A nanobody against a helix-turn-helix protein from Bacillales

A tryptophan, the only one in this helix-turn-helix protein from Bacillales, lies in a helix at the binding site, with a phenylalanine offering further aromatic surface nearby. The binder is a 120-residue nanobody. All structures and effects on binding described here are computed, and none has been tested experimentally.

Target: MTRTADTPHVVERERKKRELSQEQMAEKLNITRQYYNQLVNYNRVPSVKLAKEIASELGLDWTIFFVDKVNTEATFEGEQS

Starting binder: DVQLVESGGGLVQPGGSLRLSCAASGDTSSIVANGWYRQAPGKQRELVATIFKDGSTLYADSVKGRFTISRDNAKNTVYLQMNSLRPEDTAVYYCNAYSESSDYMSDEYWGQGTLVTVSS

Modelled complex:
């Protein structure tokens, strides 16, 4: 997977919308500032459990954490078969 | 660790079909998501499809209705059925997997790729 620092992480976009520091956002998400930094710099991929917790706090679809950032505009739809 | 091996690529005429396979080995019990990506020469890699442990799926708009991702858990194998192929589908196709390594982290694994060429 190609990850680039040029592509803003979705959690960083949500932080900036809320006008929070990284420390404040990490506290809101109940993670350490260190883990927050690793997450938003694409150095860590969360577990499904943590992804769902973060997504719930921010009103996001948790599956976004498991998609290559370059294709974030791809249509997301759940399909059960 | 998880190892992924793609197969099933080849040369096919427009309108044809291929089925790609992604066989997983190693510590596969912790896999929570599998995906197919593709990269054409001179282009960025793009998502094709993802299937999650709960069975939900995602597809790129460009492949909806033509491609189907599926998983055989008994064989630890994920498939990409590609129908109605077009020259624009020509690319190296990569599978990936996300495997949980702790309560907080998942690790990402990639295969080496399989070439699909759609040409008359």
């Amino acid at each position: 997977m190609t990850r680039t620092a040029d592509t803003p992480h979705v959690v960083e976009r949500e932080r900036k919308k809320r006008e929070l520091s990284q420390e404040q956002m990490a506290e809101k998400l109940n993670i350490t500032r260190q883990y927050y930094n690793q997450l938003v710099n694409y150095n860590r991929v969360p577990s499904v459990k943590l992804a769902k917790e973060i997504a719930s706090e921010l009103g996001l679809d948790w599956t976004i954490f498991f998609v290559d950032k370059v294709n974030t505009e791809a249509t997301f739809e759940g399909e059960q078969s | 660790d998880v190892q992924l091996v793609e197969s099933g690529g080849g040369l096919v005429q427009p309108g044809g079909s291929l089925r790609l396979s992604c066989a997983a080995s190693g510590d596969t019990s912790s896999i929570v998501a599998n995906g197919w990506y593709r990269q054409a020469p001179g282009k960025q890699r793009e998502l094709v499809a993802t299937i999650f442990k709960d069975g939900s799926t995602l597809y790129a708009d460009s492949v909806k209705g033509r491609f189907t991702i599926s998983r055989d858990n008994a064989k630890n194998t994920v498939y990409l059925q590609m129908n109605s192929l077009r020259p624009e589908d020509t690319a190296v196709y990569y599978c990936n997997a996300y495997s949980e390594s702790s309560d907080y982290m998942s690790d990402e694994y990639w295969g080496q790729g399989t070439l699909v060429t759609v040409s008359s």

Numbering runs sequentially along each chain, without an antibody scheme. Initially, binder Phe52 in CDR2 rests on target Trp62, Thr63 and Phe66, while CDR3 follows the target from Arg44 to Leu50. Each variant is made from, and compared with, the best design so far. Mutations always belong to the binder, and target residues are identified as such.

1. Y59H+S106G alters CDR2 Tyr59, which grazes target Glu79, and CDR3 Ser106, which packs and pairs backbones with target Val45 and hydrogen-bonds to the target's Pro46 backbone. Predicted recognition of the target is poorer. No reliable pose emerges. Glycine's flexibility may loosen the backbone pairing, though the histidine could also matter.

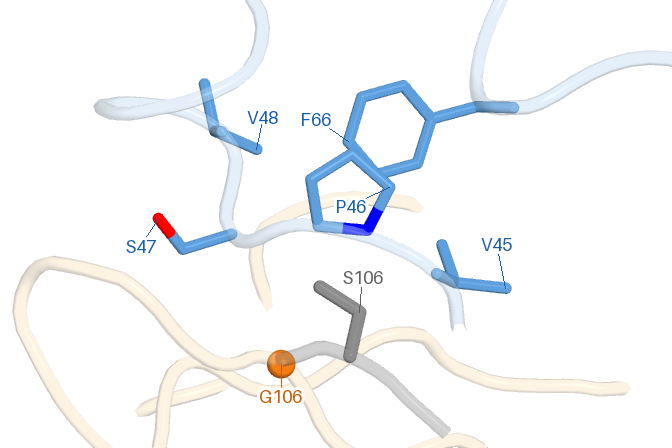
S106G beside target Val45, Pro46 and Ser47, with the old side chain gray, the new orange and the target blue. The close-ups each come from a single predicted structure, whose polar contacts are dashed; the description keeps to bonds found in a majority of the models.

2. V32L+Y104A changes CDR1 Val32, which touches target Val48, and CDR3 Tyr104, which packs on target Leu50 and forms backbone hydrogen bonds with target Tyr35 and Ser47. With these mutations, the predicted verdict for binding is impairment. The pose is uncertain. Alanine may leave target Leu50 uncovered, or leucine may crowd target Val48.

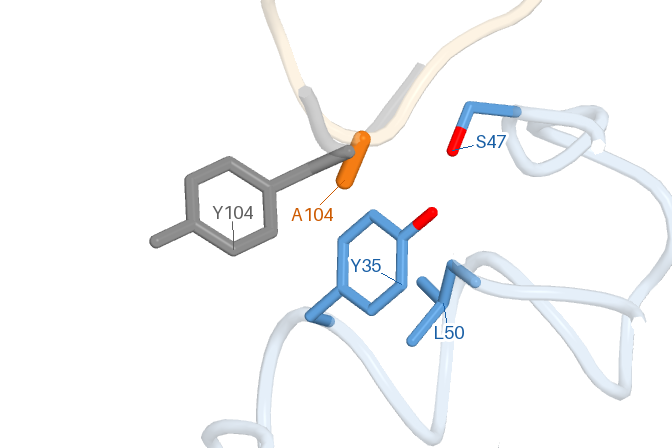
Y104A with target Tyr35, Ser47 and Leu50.

3. K53G+S106A replaces CDR2 Lys53, which has no lasting contact, and Ser106, the partner of target Val45 and Pro46. The pair is predicted to make the binder more potent, and is carried forward. Gly53 makes no steady contact, while Ala106 keeps both interactions with target Val45, so the serine hydroxyl appears dispensable. The pose shifts, bringing binder Ala33, Tyr104 and Met105 against target Phe66, Ile31 and Tyr35, respectively. This added packing may explain the gain.

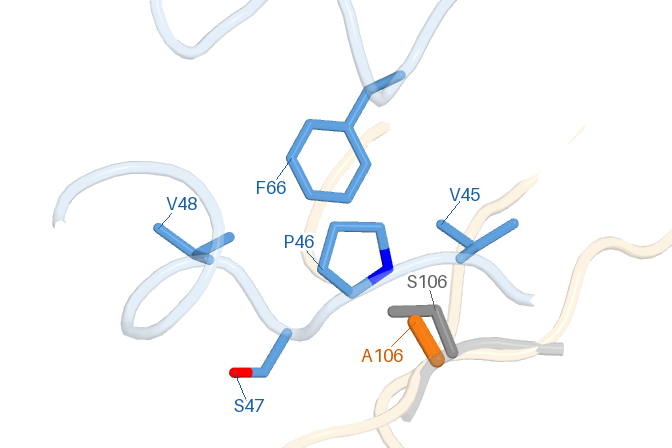
S106A with target Val45, Pro46 and Ser47.

4. Y98I+A106G changes CDR3 Tyr98, which lies on target Val45 and Phe66, and Ala106, which also holds target Val45. Predicted affinity drops sharply. The model finds no dependable pose, plausibly because removing a ring and loosening the backbone both weaken the grip on the same valine.

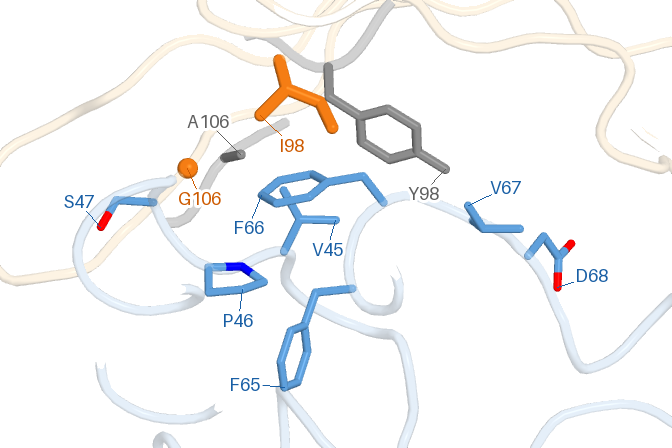
Y98I and A106G with target Val45, Pro46 and Phe66.

5. L58Y+M105E exchanges CDR2 Leu58, which brushes target Thr63 and Val67, and CDR3 Met105, which packs on target Tyr35 and Arg44. Modeled recognition is better, and both mutations are kept. Tyr58 packs on target Val67, and Glu105 retains target Tyr35 while forming a salt bridge with target Arg44. Binder Glu108 gains a bridge to target Lys69, though binder Ala33 leaves target Phe66, and framework Tyr37 and Arg45 lose polar bonds to target Asp68. Charge pairing is a plausible contributor.

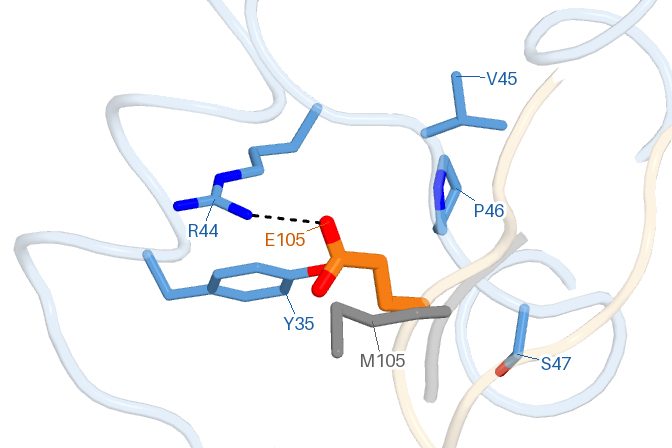
M105E with target Tyr35 and Arg44.

6. T50Y+D54V+E100H+E108H alters both CDR2 and CDR3. Thr50 lightly touches target Phe66 and Val67, and Asp54 grazes target Trp62. Glu100 packs on target Ser47 and hydrogen-bonds to the target's Val48 backbone, while Glu108 pairs with target Lys69. The expected result is severe impairment of binding. No pose is credible. Losing the Glu100 hydrogen bond or crowding position 50 could each be responsible.

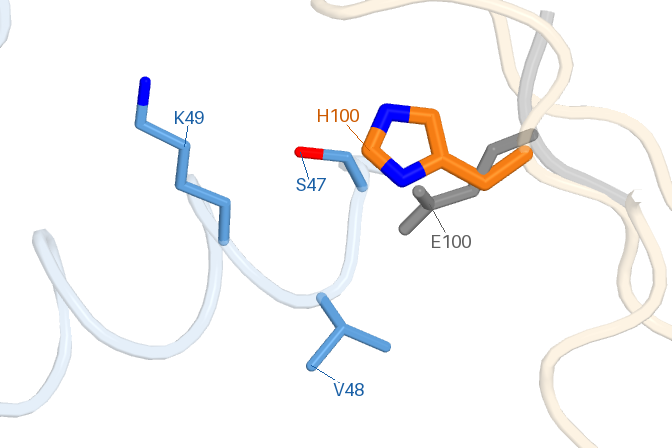
E100H, overlaid on the earlier pose, with target Ser47, Val48 and Lys49.

7. E100R+E105K reverses the charges of Glu100, bonded to the target's Val48 backbone, and Glu105, paired with target Arg44. The binder is predicted to become far less potent. Its placement is unresolved. Arginine cannot accept a hydrogen bond as the carboxylate does, and the new positive charges probably face repulsion from target Lys49 and Arg44.

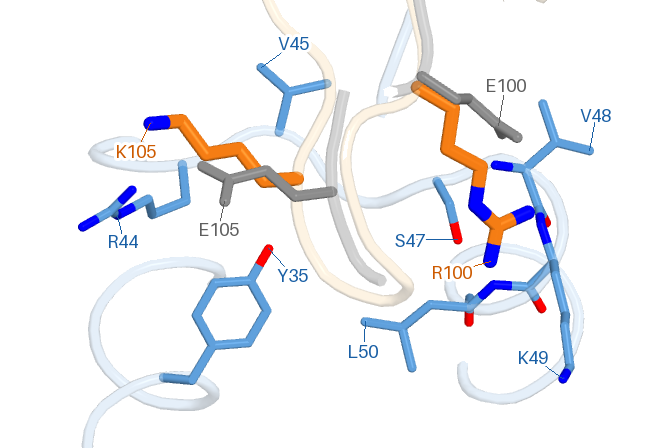
E100R and E105K, overlaid on the earlier pose, with target Arg44, Val48 and Lys49.

8. F52R+Y104F changes Phe52, seated on target Trp62, Thr63 and Phe66, and Tyr104, which packs on target Ile31 and Leu50 alongside its backbone bonds. Computed affinity falls steeply, with no trustworthy pose. Phenylalanine preserves the ring and backbone at 104, so the likelier cause is the charged arginine on a largely nonpolar patch.

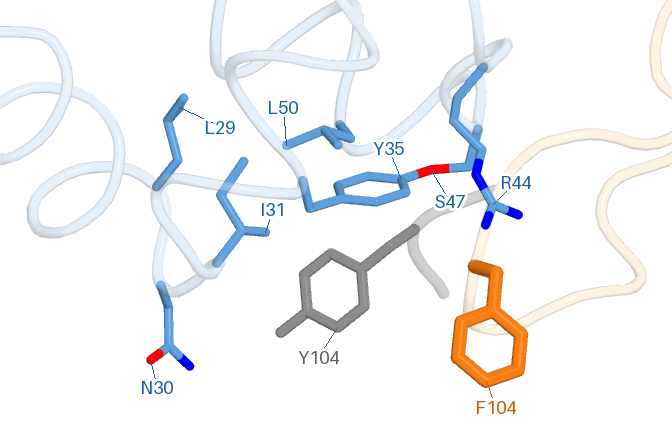
Y104F, overlaid on the earlier pose, with target Ile31, Tyr35 and Leu50.

9. E100N+D103E alters Glu100, which contacts target Ser47 and Val48, and CDR3 Asp103, whose backbone bonds to target Ser47. Predicted recognition is much poorer. Glu103 keeps its backbone bond and adds packing and a salt bridge with target Lys49. Asn100 still touches target Ser47 but loses the bond to the target's Val48 backbone, which seems to matter more than the new bridge.

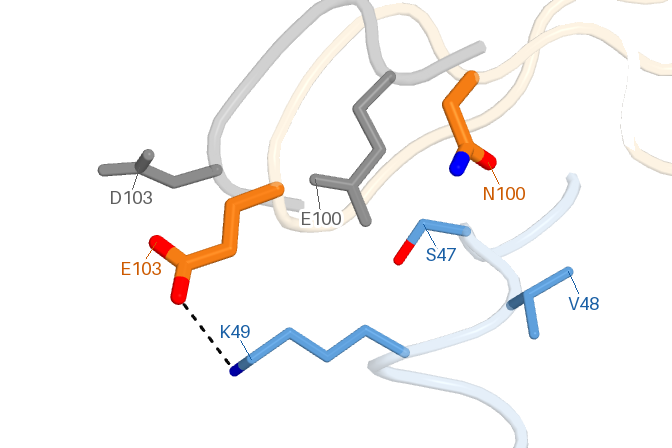
D103E and E100N with target Ser47, Val48 and Lys49.

10. A33I+D103Y enlarges CDR1 Ala33, now without steady contact, and Asp103, bonded through its backbone to target Ser47. The predicted verdict is essentially no change in binding, and neither mutation is kept. Ile33 reaches target Val48 and Phe66, and Tyr103 retains the backbone bond while packing on target Lys49. Losses may offset these gains: binder Phe52, Glu105 and Glu108 release target Phe66, Tyr35 and Lys69, respectively.

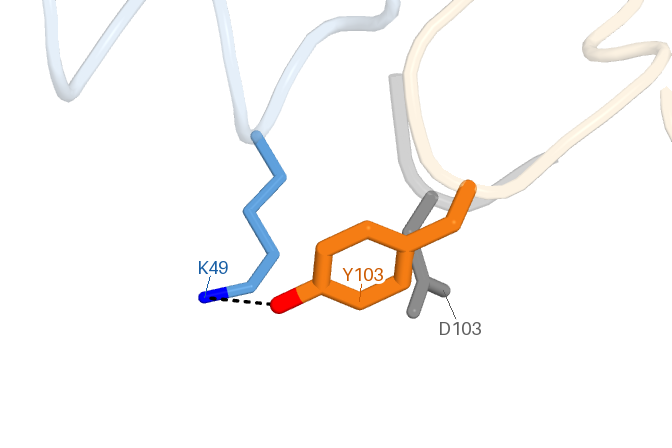
D103Y with target Lys49.

11. S102H+Y104N replaces CDR3 Ser102, which skims target Ser47, and Tyr104, which covers target Ile31 and Leu50. The binder is expected to be less potent. His102 finds no steady partner. Asn104 preserves the backbone bonds and the contact with target Leu50 but misses target Ile31, and binder Glu105 leaves target Tyr35. The smaller side chain may cover this surface too thinly.

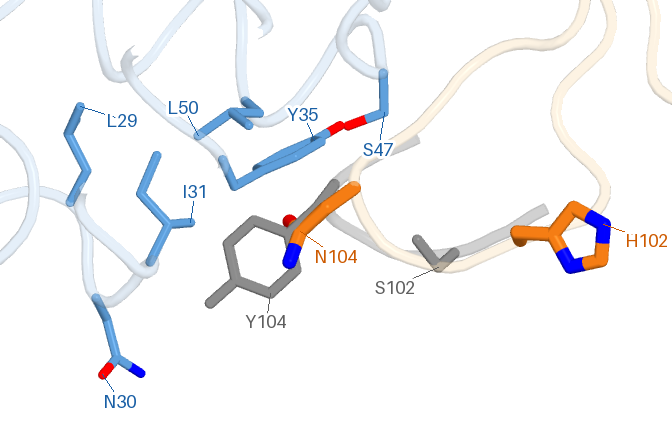
Y104N and S102H with target Ile31, Tyr35, Ser47 and Leu50.

12. S99A+Y104H changes CDR3 Ser99, which lacks a stable contact, and again Tyr104, lying on target Ile31 and Leu50. Predicted affinity stays about the same, so the best design so far stands. Ala99 remains unengaged. His104 keeps the backbone bonds and packs on target Ile31, Tyr35 and Leu50, while binder Thr50 settles on target Val67. Another flat ring apparently serves at 104.

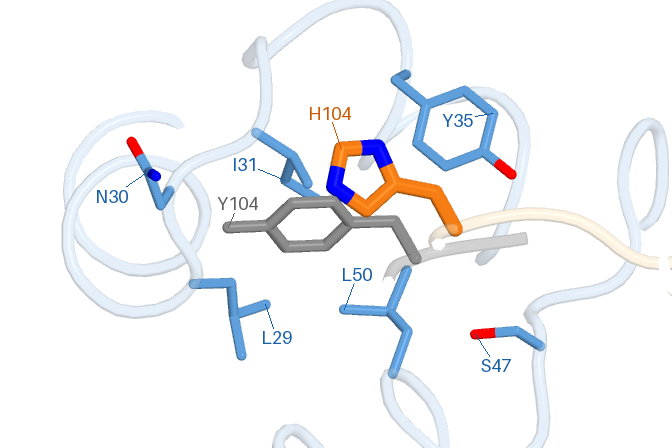
Y104H with target Ile31, Tyr35 and Leu50.

13. Y98V+D103E alters Tyr98, which spans target Val45 and Phe66, and Asp103, beside target Ser47. Recognition is poorer in the model. Val98 reaches only target Phe66, although binder Glu108 now touches target Val45. Glu103 again bridges to target Lys49 without a net benefit. Valine is probably too short to replace the ring, though Glu103 may share the blame.

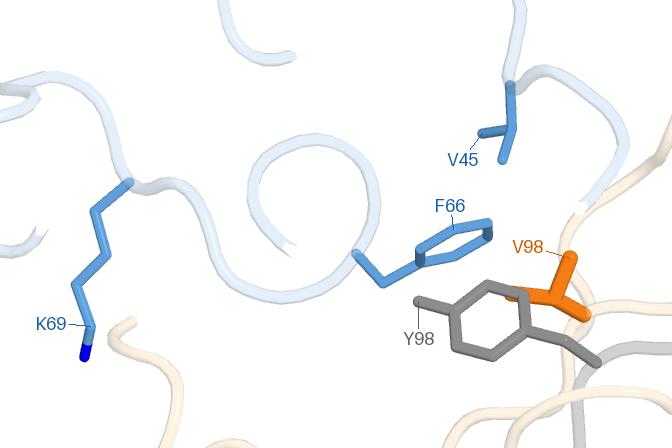
Y98V with target Val45 and Phe66.

14. Y98N+E105Y replaces Tyr98, on target Val45 and Phe66, and Glu105, on target Tyr35 and Arg44. The prediction is strong impairment of binding. No convincing pose forms. Asparagine is a small, polar match for a hydrophobic surface, and tyrosine cannot form the salt bridge, so both may contribute.

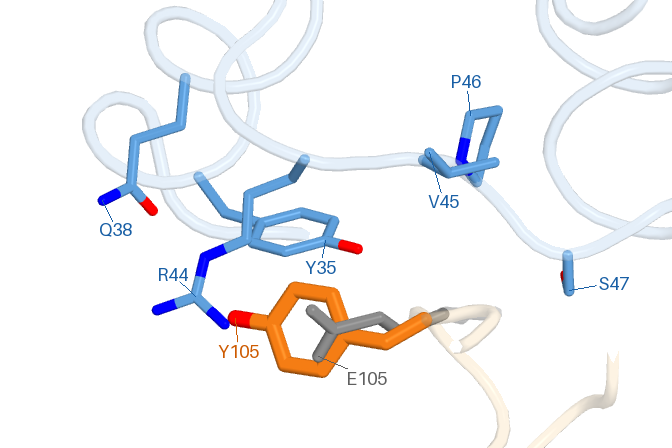
E105Y, overlaid on the earlier pose, with target Tyr35 and Arg44.

15. T50G+F52Y+E105T+E108L changes Thr50, near target Phe66 and Val67, Phe52, on the patch around target Trp62, and Glu105 and Glu108, paired with target Arg44 and Lys69. Together they are predicted to leave the binder much less potent. The pose is undetermined. Lost charge pairing or an added hydroxyl against nonpolar surface could matter, but the causes cannot be separated.

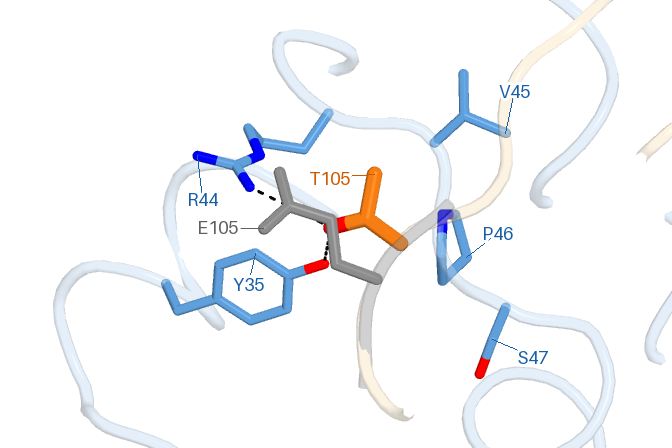
E105T with target Tyr35 and Arg44.

16. N34M+E108P replaces CDR1 Asn34, which has no persistent contact, and Glu108, the partner of target Lys69. Computed affinity is roughly unchanged, and the variant is set aside. Neither new residue engages the target steadily, suggesting that this salt bridge contributes little.

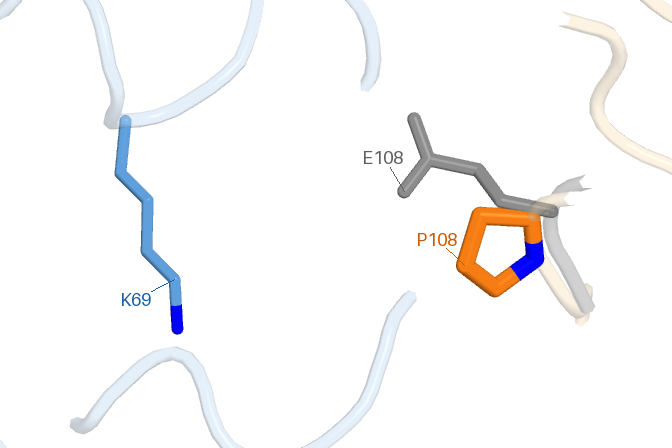
E108P with target Lys69.

17. A33I+D54E+Y58L+Y59T changes Ala33 and Tyr59, both without steady contacts, Asp54, which grazes target Trp62, and Tyr58, which packs on target Val67. Predicted recognition is far better, and all four mutations are kept. In a shifted pose, Ile33 packs on target Trp62 and Phe66, taking over the latter from binder Phe52, while Glu54 only brushes target Glu79 and Gln80. The restored Leu58 nestles among target Val67, Lys69, Ala74, Thr75 and Phe76, and Thr59 pairs backbones with target Thr75. Framework Leu47 and Tyr37 gain contacts, and binder Glu108 loses its bridge. Threonine favors extended backbones, so strand pairing may underlie the gain, but no single mutation can be credited.

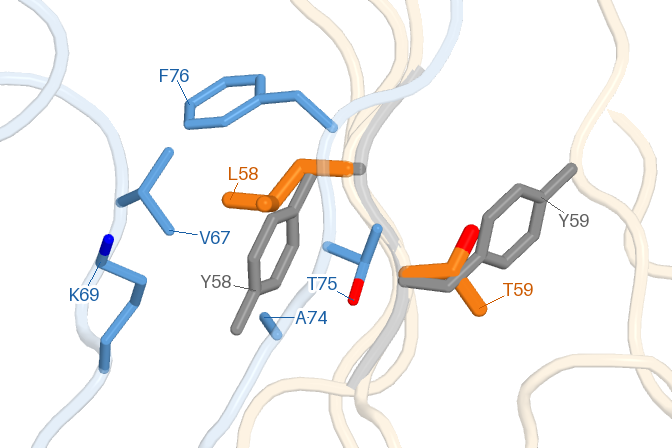
Y58L and Y59T, with the old binder overlaid on the new pose, beside target Val67, Lys69, Ala74, Thr75 and Phe76.

Variant 17 is the best design overall, with a confidently modeled interface and predicted binding far above that of the start. It carries A33I+K53G+D54E+Y59T+M105E+S106A.

Final binder: DVQLVESGGGLVQPGGSLRLSCAASGDTSSIVINGWYRQAPGKQRELVATIFGEGSTLTADSVKGRFTISRDNAKNTVYLQMNSLRPEDTAVYYCNAYSESSDYEADEYWGQGTLVTVSS

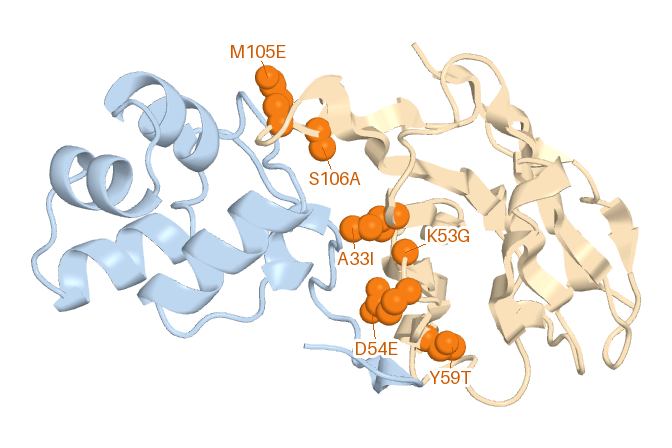
The final complex, with the target pale blue, the binder pale orange and side chains that differ from the start as orange spheres.

The predictions favor a hydrophobic center flanked by backbone pairing. At the center, binder Ile33, Phe52 and Tyr98 supply bulky, largely nonpolar side chains for target Val45, Trp62 and Phe66. On one flank, binder Thr57, Thr59 and Asp61 pair backbones with target Glu77, Thr75 and Glu73, with Leu58 packing alongside. On the other, CDR3 is best served by glutamate at 100 for the target's Val48 backbone, a ring such as tyrosine or histidine at 104, glutamate at 105 for target Arg44, and alanine at 106 against target Val45. Salt bridges to target Lys49 and Lys69 bring no evident benefit. Although every mutation was tested in combination, the predictions argue against glycine at 106, smaller residues at 98, replacing Glu100, and positive charge at 52 or 105.